Q: The target is a bacterial DUF4160 domain-containing protein: MPTAIKLGSYRFHFYSDEGNEPPHIHVETPDGECKFWLDPIRLARNKGVSPQNIRQIERIIFEYRDFLEDKFHEYFSHEK

The starting antibody Fv, numbered sequentially along each chain, is: VH: EVQLVESGPGLVKPSETLSLTCTVSRFSKIIYSDTWIRQPPGKGLEWIGGIEPFLPPSYSSWAKSRVTISVDTSKNQFSLKLSSVTAADTAVYYCARNDPKDPIVLIPITLWGQGTLVTVSS VL: DIQMTQSPSSLSASVGDRVTITCQSIKSIGDDDLGWYQQKPGKAPKLLIYEAKKLASGVPSRFSGSGSGTDFTLTISSLQPEDFATYYCAGHDFKLNLITFGQGTKVEIK

A model of the two together, with the target as the first chain:
Amino acid sequence: MPTAIKLGSYRFHFYSDEGNEPPHIHVETPDGECKFWLDPIRLARNKGVSPQNIRQIERIIFEYRDFLEDKFHEYFSHEK
Amino acid sequence: EVQLVESGPGLVKPSETLSLTCTVSRFSKIIYSDTWIRQPPGKGLEWIGGIEPFLPPSYSSWAKSRVTISVDTSKNQFSLKLSSVTAADTAVYYCARNDPKDPIVLIPITLWGQGTLVTVSS
Amino acid sequence: DIQMTQSPSSLSASVGDRVTITCQSIKSIGDDDLGWYQQKPGKAPKLLIYEAKKLASGVPSRFSGSGSGTDFTLTISSLQPEDFATYYCAGHDFKLNLITFGQGTKVEIK
Repeated sequence: MPTAIKLGSYRFHFYSDEGNEPPHIHVETPDGECKFWLDPIRLARNKGVSPQNIRQIERIIFEYRDFLEDKFHEYFSHEK
Repeated sequence: EVQLVESGPGLVKPSETLSLTCTVSRFSKIIYSDTWIRQPPGKGLEWIGGIEPFLPPSYSSWAKSRVTISVDTSKNQFSLKLSSVTAADTAVYYCARNDPKDPIVLIPITLWGQGTLVTVSS
Repeated sequence: DIQMTQSPSSLSASVGDRVTITCQSIKSIGDDDLGWYQQKPGKAPKLLIYEAKKLASGVPSRFSGSGSGTDFTLTISSLQPEDFATYYCAGHDFKLNLITFGQGTKVEIK
């Protein structure tokens, strides 16, 4: 599971088997994990992450969307 | 290239507040982690605390009661205040940052200032 | 705060020797939570190894990192005169977002 960003207690990462999906990012926290779509930015799944942490994660994703999209495409560019 | 420079008084009286500023030569909108580390003469490195975008500062357990770390993005600066100093707080103080050109993980400390000696003495 | 214990506290070795320094965390940490730093007298520390095993930019290939969980190792495969320094590991507690340095290992060249 390659990490795109590790910021505080948030880990933004990918799963290797999701290359055929639209641009997205998974986020691990001490409380749980969630998934966001990047285009448009929208919560896709939440497993135990508090509403407060979800809002904070969304702010981070809005600030760094271009970087996260670039990492998504870079990571999955190795698939044929 | 990004450079970090510590500034502030080199001599502080006991019971007063140690105040340092780190100036970052090129502030980036990219992800960063700004930290303060100190090293008493002849001793090891001691992490004080750090600050990251959108998050409150994190402090070592000893620092929580006496330390404030803050950021002034308009001046490309982050700061350290350490209250109620004693001789035990005499050390070289480093500011440090994760280099935005390198790893996507903010925890490795890739950029260090040269360090500034702060002496606590009457 | 995570307790990080380095061993040995100091060592002396000859040029060309293989040098091994260990770092033990009191609790398991991820590979992406461990780094190794080199500090020469009068200078700021310099990152050598990140994510437990990856060489930082510009670091000679004689340096390597290994280990996982609670036990990590820095190896210098053939010690050079410029490797006289003190070496530190640093661990990150992901859940609390705290960093702790080990106490350091001073490497002296005979």

A: All structures and binding outcomes here are computed predictions, not measurements.

Q: What is the impact of light-chain D32N on binding strength?

A: Predicted binding is about the same. Asparagine keeps the backbone hydrogen bond to target K6 but loses the salt bridge, while light-chain F94 gains contact with target T29 and P30. The charge pair seems dispensable, and the baseline stays.

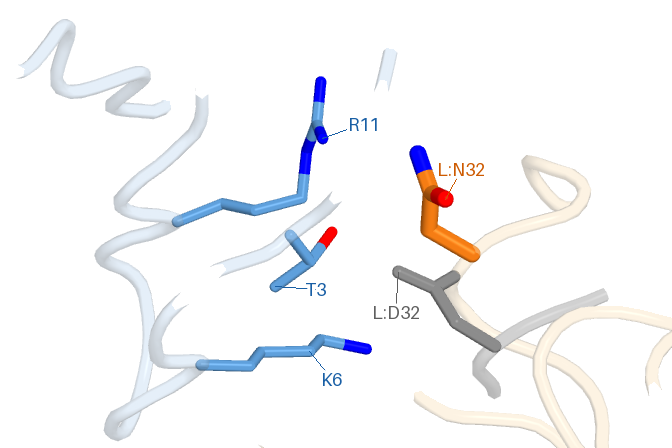
Light-chain D32N near target K6 and R11, with the old side chain gray, the new one orange and target residues blue. Only one of the repeated predictions is pictured each time, with dashes for its possible hydrogen bonds; the description keeps to bonds found in a majority of the models.

Q: Give me a call on heavy-chain V105I: keep, cut, or indifferent?

A: Indifferent; modelled binding is flat. Valine rests against target K6, whereas the larger isoleucine only grazes it. Valine stays.

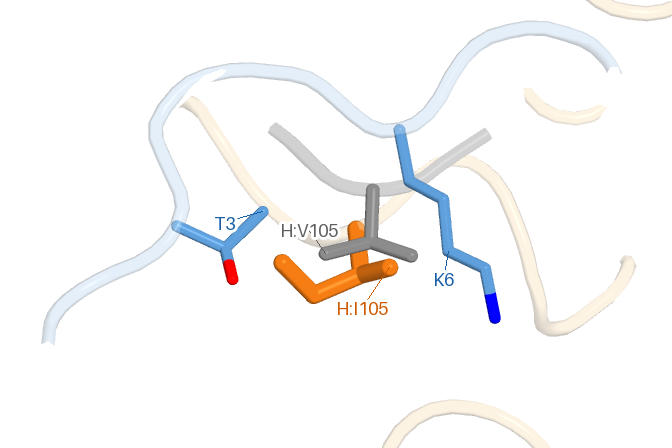
Heavy-chain V105I near target T3 and K6.

Q: Which binds more tightly, the light-chain F94T variant or the baseline?

A: The baseline is predicted to. Phenylalanine lies against target K6, S9, Y10 and R11. Threonine retains the S9 contacts and adds a hydrogen bond to K6, which apparently cannot replace the ring's broad coverage.

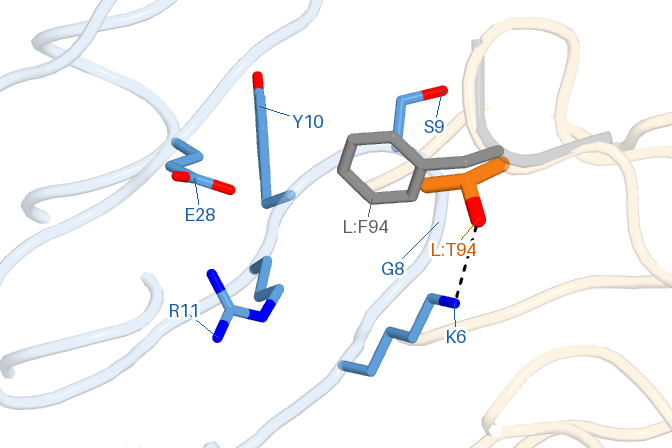
Light-chain F94T near target K6, S9, Y10 and R11.

Q: How does light-chain D31F affect binding strength?

A: Predicted strength increases, making this the baseline. Aspartate has no lasting contact, while phenylalanine meets target K6, R11 and E28, probably using the hydrocarbon portions of these charged side chains.

The pose also adjusts. Heavy-chain F54 reaches target Y64, and heavy-chain I104 gains contact with target I5 and a backbone hydrogen bond with A4. Heavy-chain E52 loses its packing against target L7, and light-chain D32 its salt bridge.

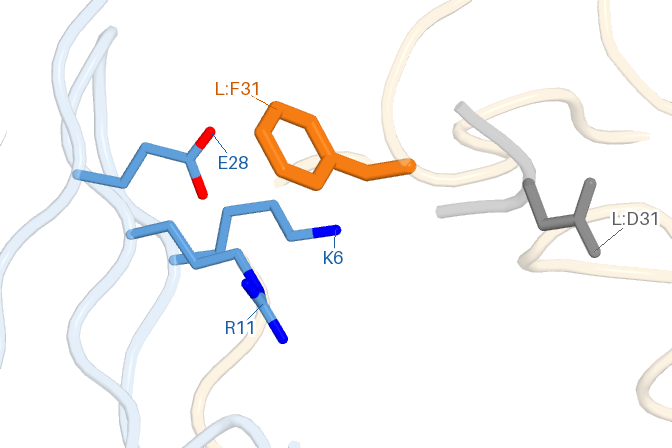
Light-chain D31F near target K6, R11 and E28, with the old binder laid onto the new pose.

Q: Keep, cut, or indifferent on light-chain N97S?

A: Cut; predicted binding worsens sharply. Both asparagine and the shorter serine sit against G8 in a target loop, so the contacts do not explain the drop.

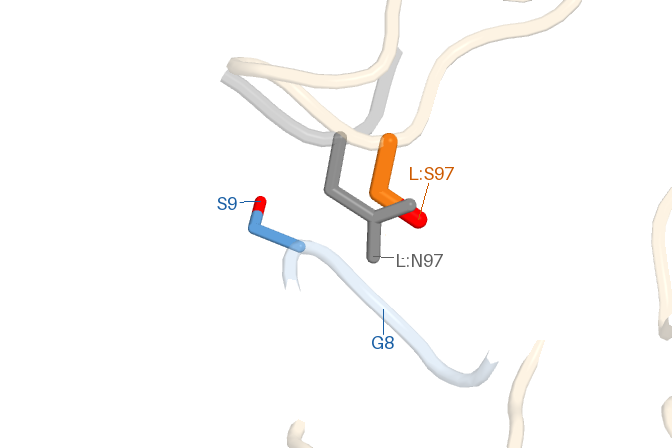
Light-chain N97S near target G8 and S9.

Q: Compare heavy-chain I31F with the baseline: which binds more tightly?

A: The variant is predicted to, and it becomes the baseline. Isoleucine touches target I5, L7 and Y64; phenylalanine meets the helix residues Y64 and F67, plausibly benefiting from packing between aromatic rings. Heavy-chain I30 also engages target Y64, and heavy-chain E52 regains target L7. Heavy-chain D102 moves away from the like-charged target E74, though heavy-chain F54 and I104 lose target I60 and F67, respectively.

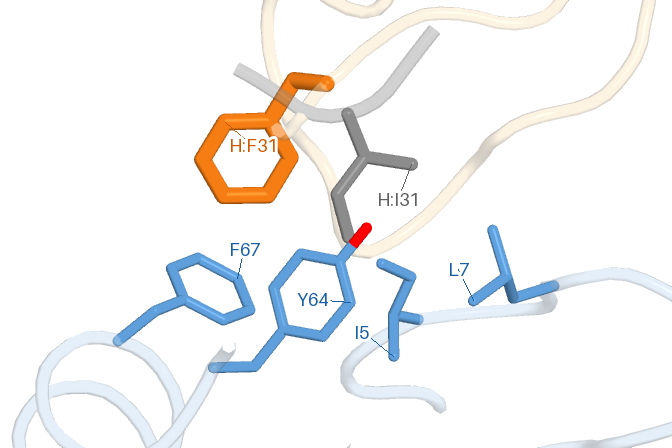
Heavy-chain I31F near target I5, L7, Y64 and F67.

Q: What does light-chain N97T do to binding strength?

A: Computed strength decreases, so asparagine stays. Threonine still touches target G8, but light-chain F94 and K95 both lose their backbone hydrogen bonds to target S9. Branching near the backbone may disturb this binder loop.

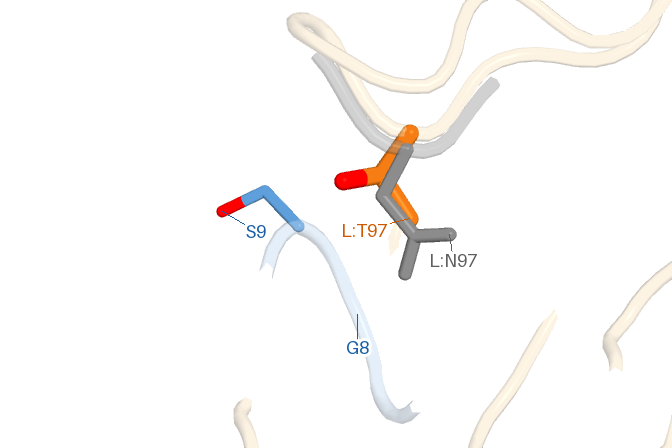
Light-chain N97T near target G8 and S9.

Q: What is your call on heavy-chain P53L+P103F?

A: Cut; modelled binding is far worse. Position 53 only brushes target L7 and Y64 with either residue. At 103, proline rests on target F67, but phenylalanine finds no steady partner. Heavy-chain I30 also loses its packing against target Y64, although heavy-chain F54 and L55 gain contacts. Removing prolines may loosen the loops, but neither mutation can be blamed individually.

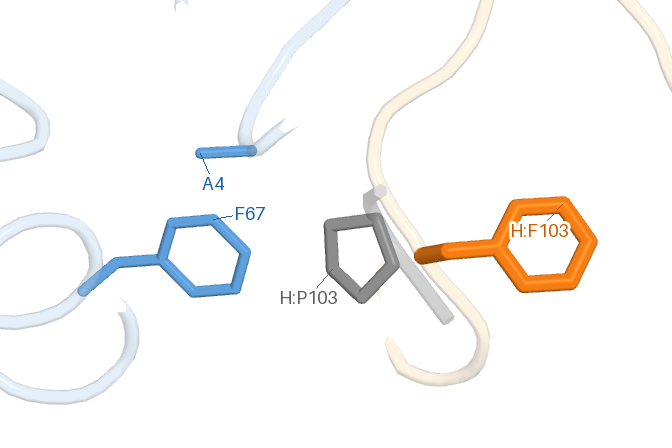
Heavy-chain P103F near target A4 and F67.

Q: Which binds more tightly, heavy-chain E52Q+L55V or the baseline?

A: The variant, by prediction, so both mutations carry forward. Glutamine keeps glutamate's contact with target L7 and its hydrogen bond to the G8 backbone. It adds one to the K6 backbone, plausibly because an amide can donate hydrogen bonds. Valine keeps target L7 and trades Q56 for G8.

Heavy-chain F54 gains a backbone hydrogen bond to target Q56, while light-chain F94 loses its bond to target S9. This comparison cannot divide the credit between the mutations.

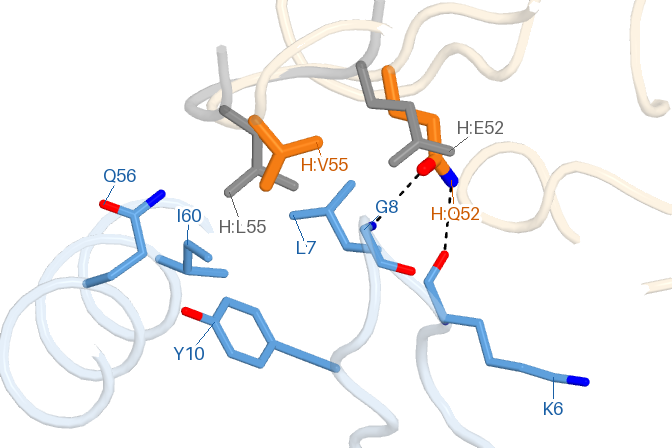
Heavy-chain E52Q+L55V near target K6, L7, G8 and Q56.

Q: Identify the impact of heavy-chain I30R+K101L.

A: Predicted binding strength decreases, and the pair is dropped. Arginine forms salt bridges with target E63 and D66 and keeps the backbone bond to Y64, but gives up isoleucine's packing against that ring. Position 101 makes no steady contact either way. The lost packing may outweigh the charge pairs, though either mutation could be responsible.

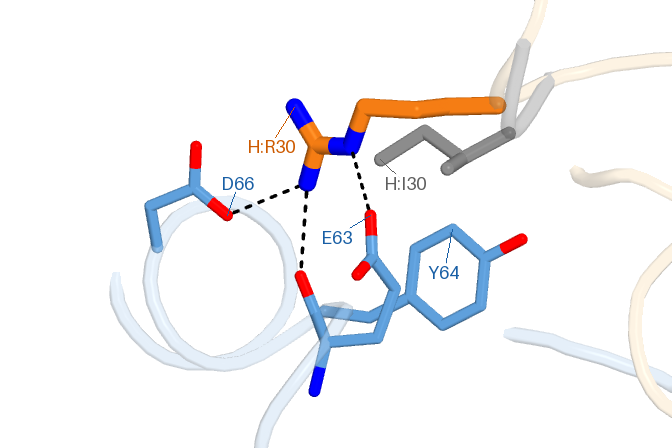
Heavy-chain I30R near target E63, Y64 and D66.

Q: Keep, cut, or indifferent on heavy-chain V55L?

A: Cut; computed binding worsens. Restoring leucine swaps target G8 for Q56, and heavy-chain F54 loses its backbone bond to Q56, although light-chain F94 regains its bond to target S9. With heavy-chain Q52 unchanged, this isolates a benefit from valine, whose compactness may seat the loop better.

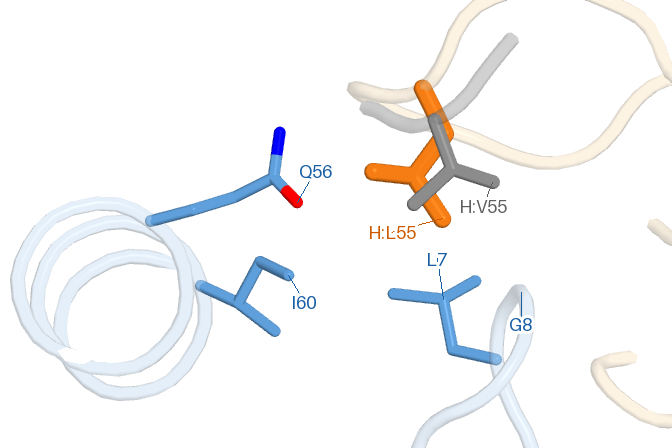
Heavy-chain V55L near target L7, G8 and Q56.

Q: Compare light-chain N97D with the baseline: which is tighter?

A: Neither; the predictions look equivalent, and asparagine stays. Aspartate also touches target G8. Light-chain F31 and H92 gain target E28 and K6, respectively, while heavy-chain V55 and V105 lose target G8 and K6. Aspartate resembles asparagine in shape, unlike serine or threonine, suggesting that shape matters more than charge here.

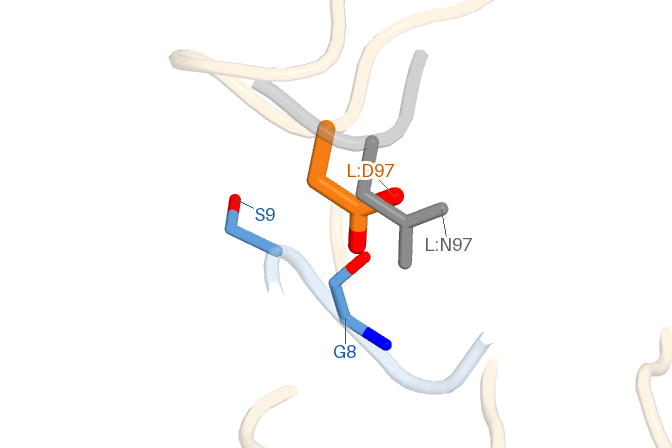
Light-chain N97D near target G8 and S9.

Q: How does heavy-chain F54N affect binding strength?

A: Predicted strength falls greatly, so phenylalanine stays. Asparagine preserves the backbone bond to target Q56 but loses the packing against I60, E63 and Y64. A small polar side chain probably cannot cover this helix face.

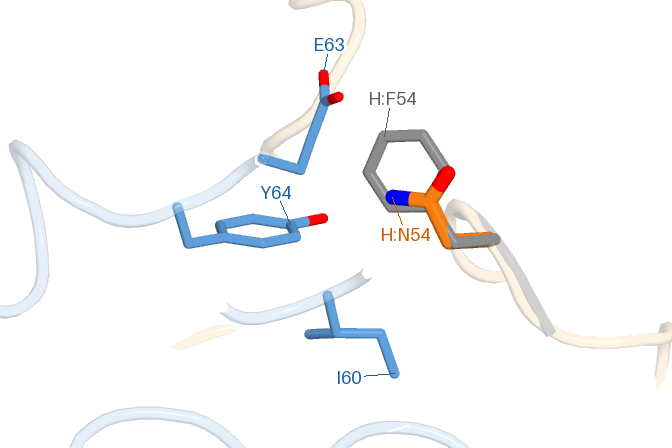
Heavy-chain F54N near target I60, E63 and Y64.

Q: Give me a call on heavy-chain F31L.

A: Cut; modelled binding is much weaker. Leucine still touches target Y64 and F67, so the list of partners does not explain it. Since phenylalanine also beats isoleucine here, a flat ring may fit those aromatics better than a branched chain.

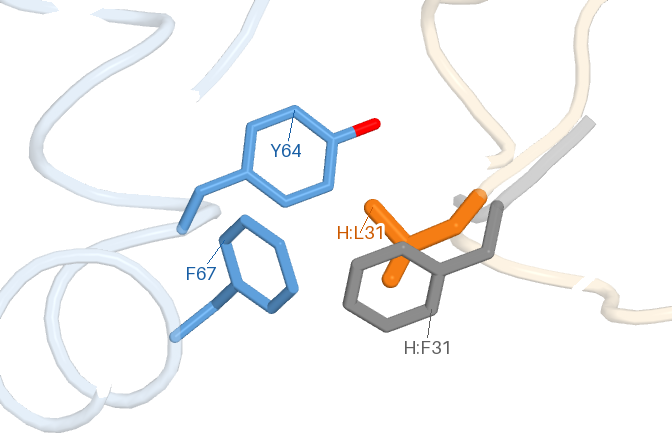
Heavy-chain F31L near target Y64 and F67.

Q: Which binds more tightly, heavy-chain I104V or the baseline?

A: Neither is predicted to, so isoleucine stays. Valine gives up packing against target I5, Y64 and F67, but its backbone hydrogen bonds to that of K6, which may compensate.

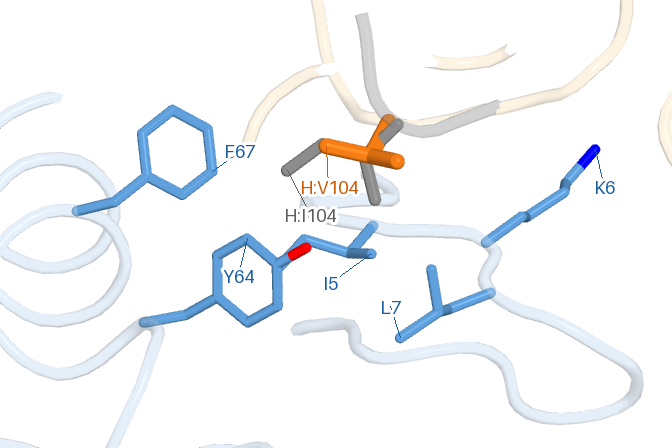
Heavy-chain I104V near target I5, K6, Y64 and F67.

Q: What is the impact of heavy-chain I30L?

A: Computed binding is essentially unaffected, and the baseline stands. Both residues lie against target Y64 and make a backbone hydrogen bond to it, so either hydrophobic shape seems to serve.

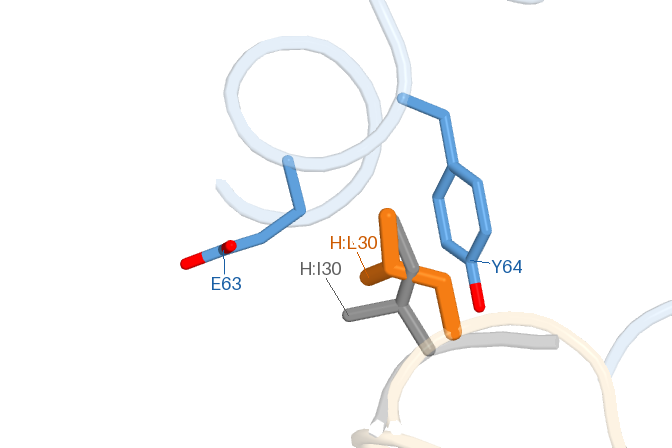
Heavy-chain I30L near target E63 and Y64.

Q: Which design is best overall?

A: The one carrying light-chain D31F and heavy-chain I31F+E52Q+L55V. It is predicted to bind far better than the start, with a confidently modelled interface.

Its sequence is: VH: EVQLVESGPGLVKPSETLSLTCTVSRFSKIFYSDTWIRQPPGKGLEWIGGIQPFVPPSYSSWAKSRVTISVDTSKNQFSLKLSSVTAADTAVYYCARNDPKDPIVLIPITLWGQGTLVTVSS VL: DIQMTQSPSSLSASVGDRVTITCQSIKSIGFDDLGWYQQKPGKAPKLLIYEAKKLASGVPSRFSGSGSGTDFTLTISSLQPEDFATYYCAGHDFKLNLITFGQGTKVEIK

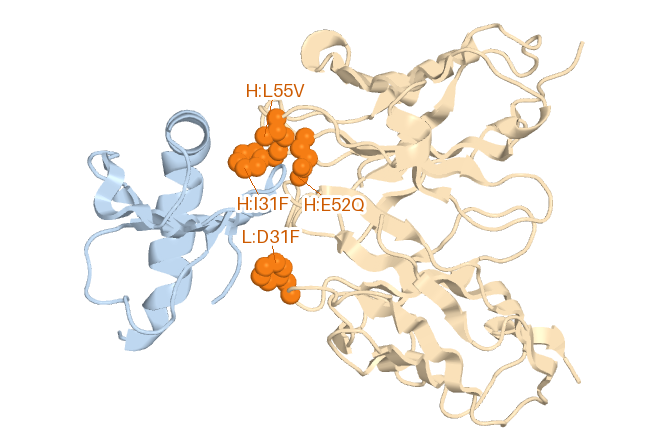
The final complex, with the target pale blue, the binder pale orange and side chains that differ from the start as orange spheres.

Q: What does this target want from a binder?

A: The predictions favor aromatic rings on two surfaces. Heavy-chain F31 and F54 cover the target's helical patch of I60, E63, Y64 and F67, supported by hydrophobic heavy-chain residues at 30 and 104. Light-chain F31 and F94 lie against the target's strand residue R11, with F94 also covering K6.

Around target L7 and G8, they favor compact valine at heavy-chain 55 and the shape of asparagine or aspartate at light-chain 97. Heavy-chain Q52 bonds to the target backbone there, though its separate benefit is not established.

They disfavor small polar replacements for heavy-chain F54 or light-chain F94, leucine or isoleucine at heavy-chain 31, and serine or threonine at light-chain 97. The heavy-chain pairs P53L+P103F and I30R+K101L also fare worse, the latter despite its added salt bridges.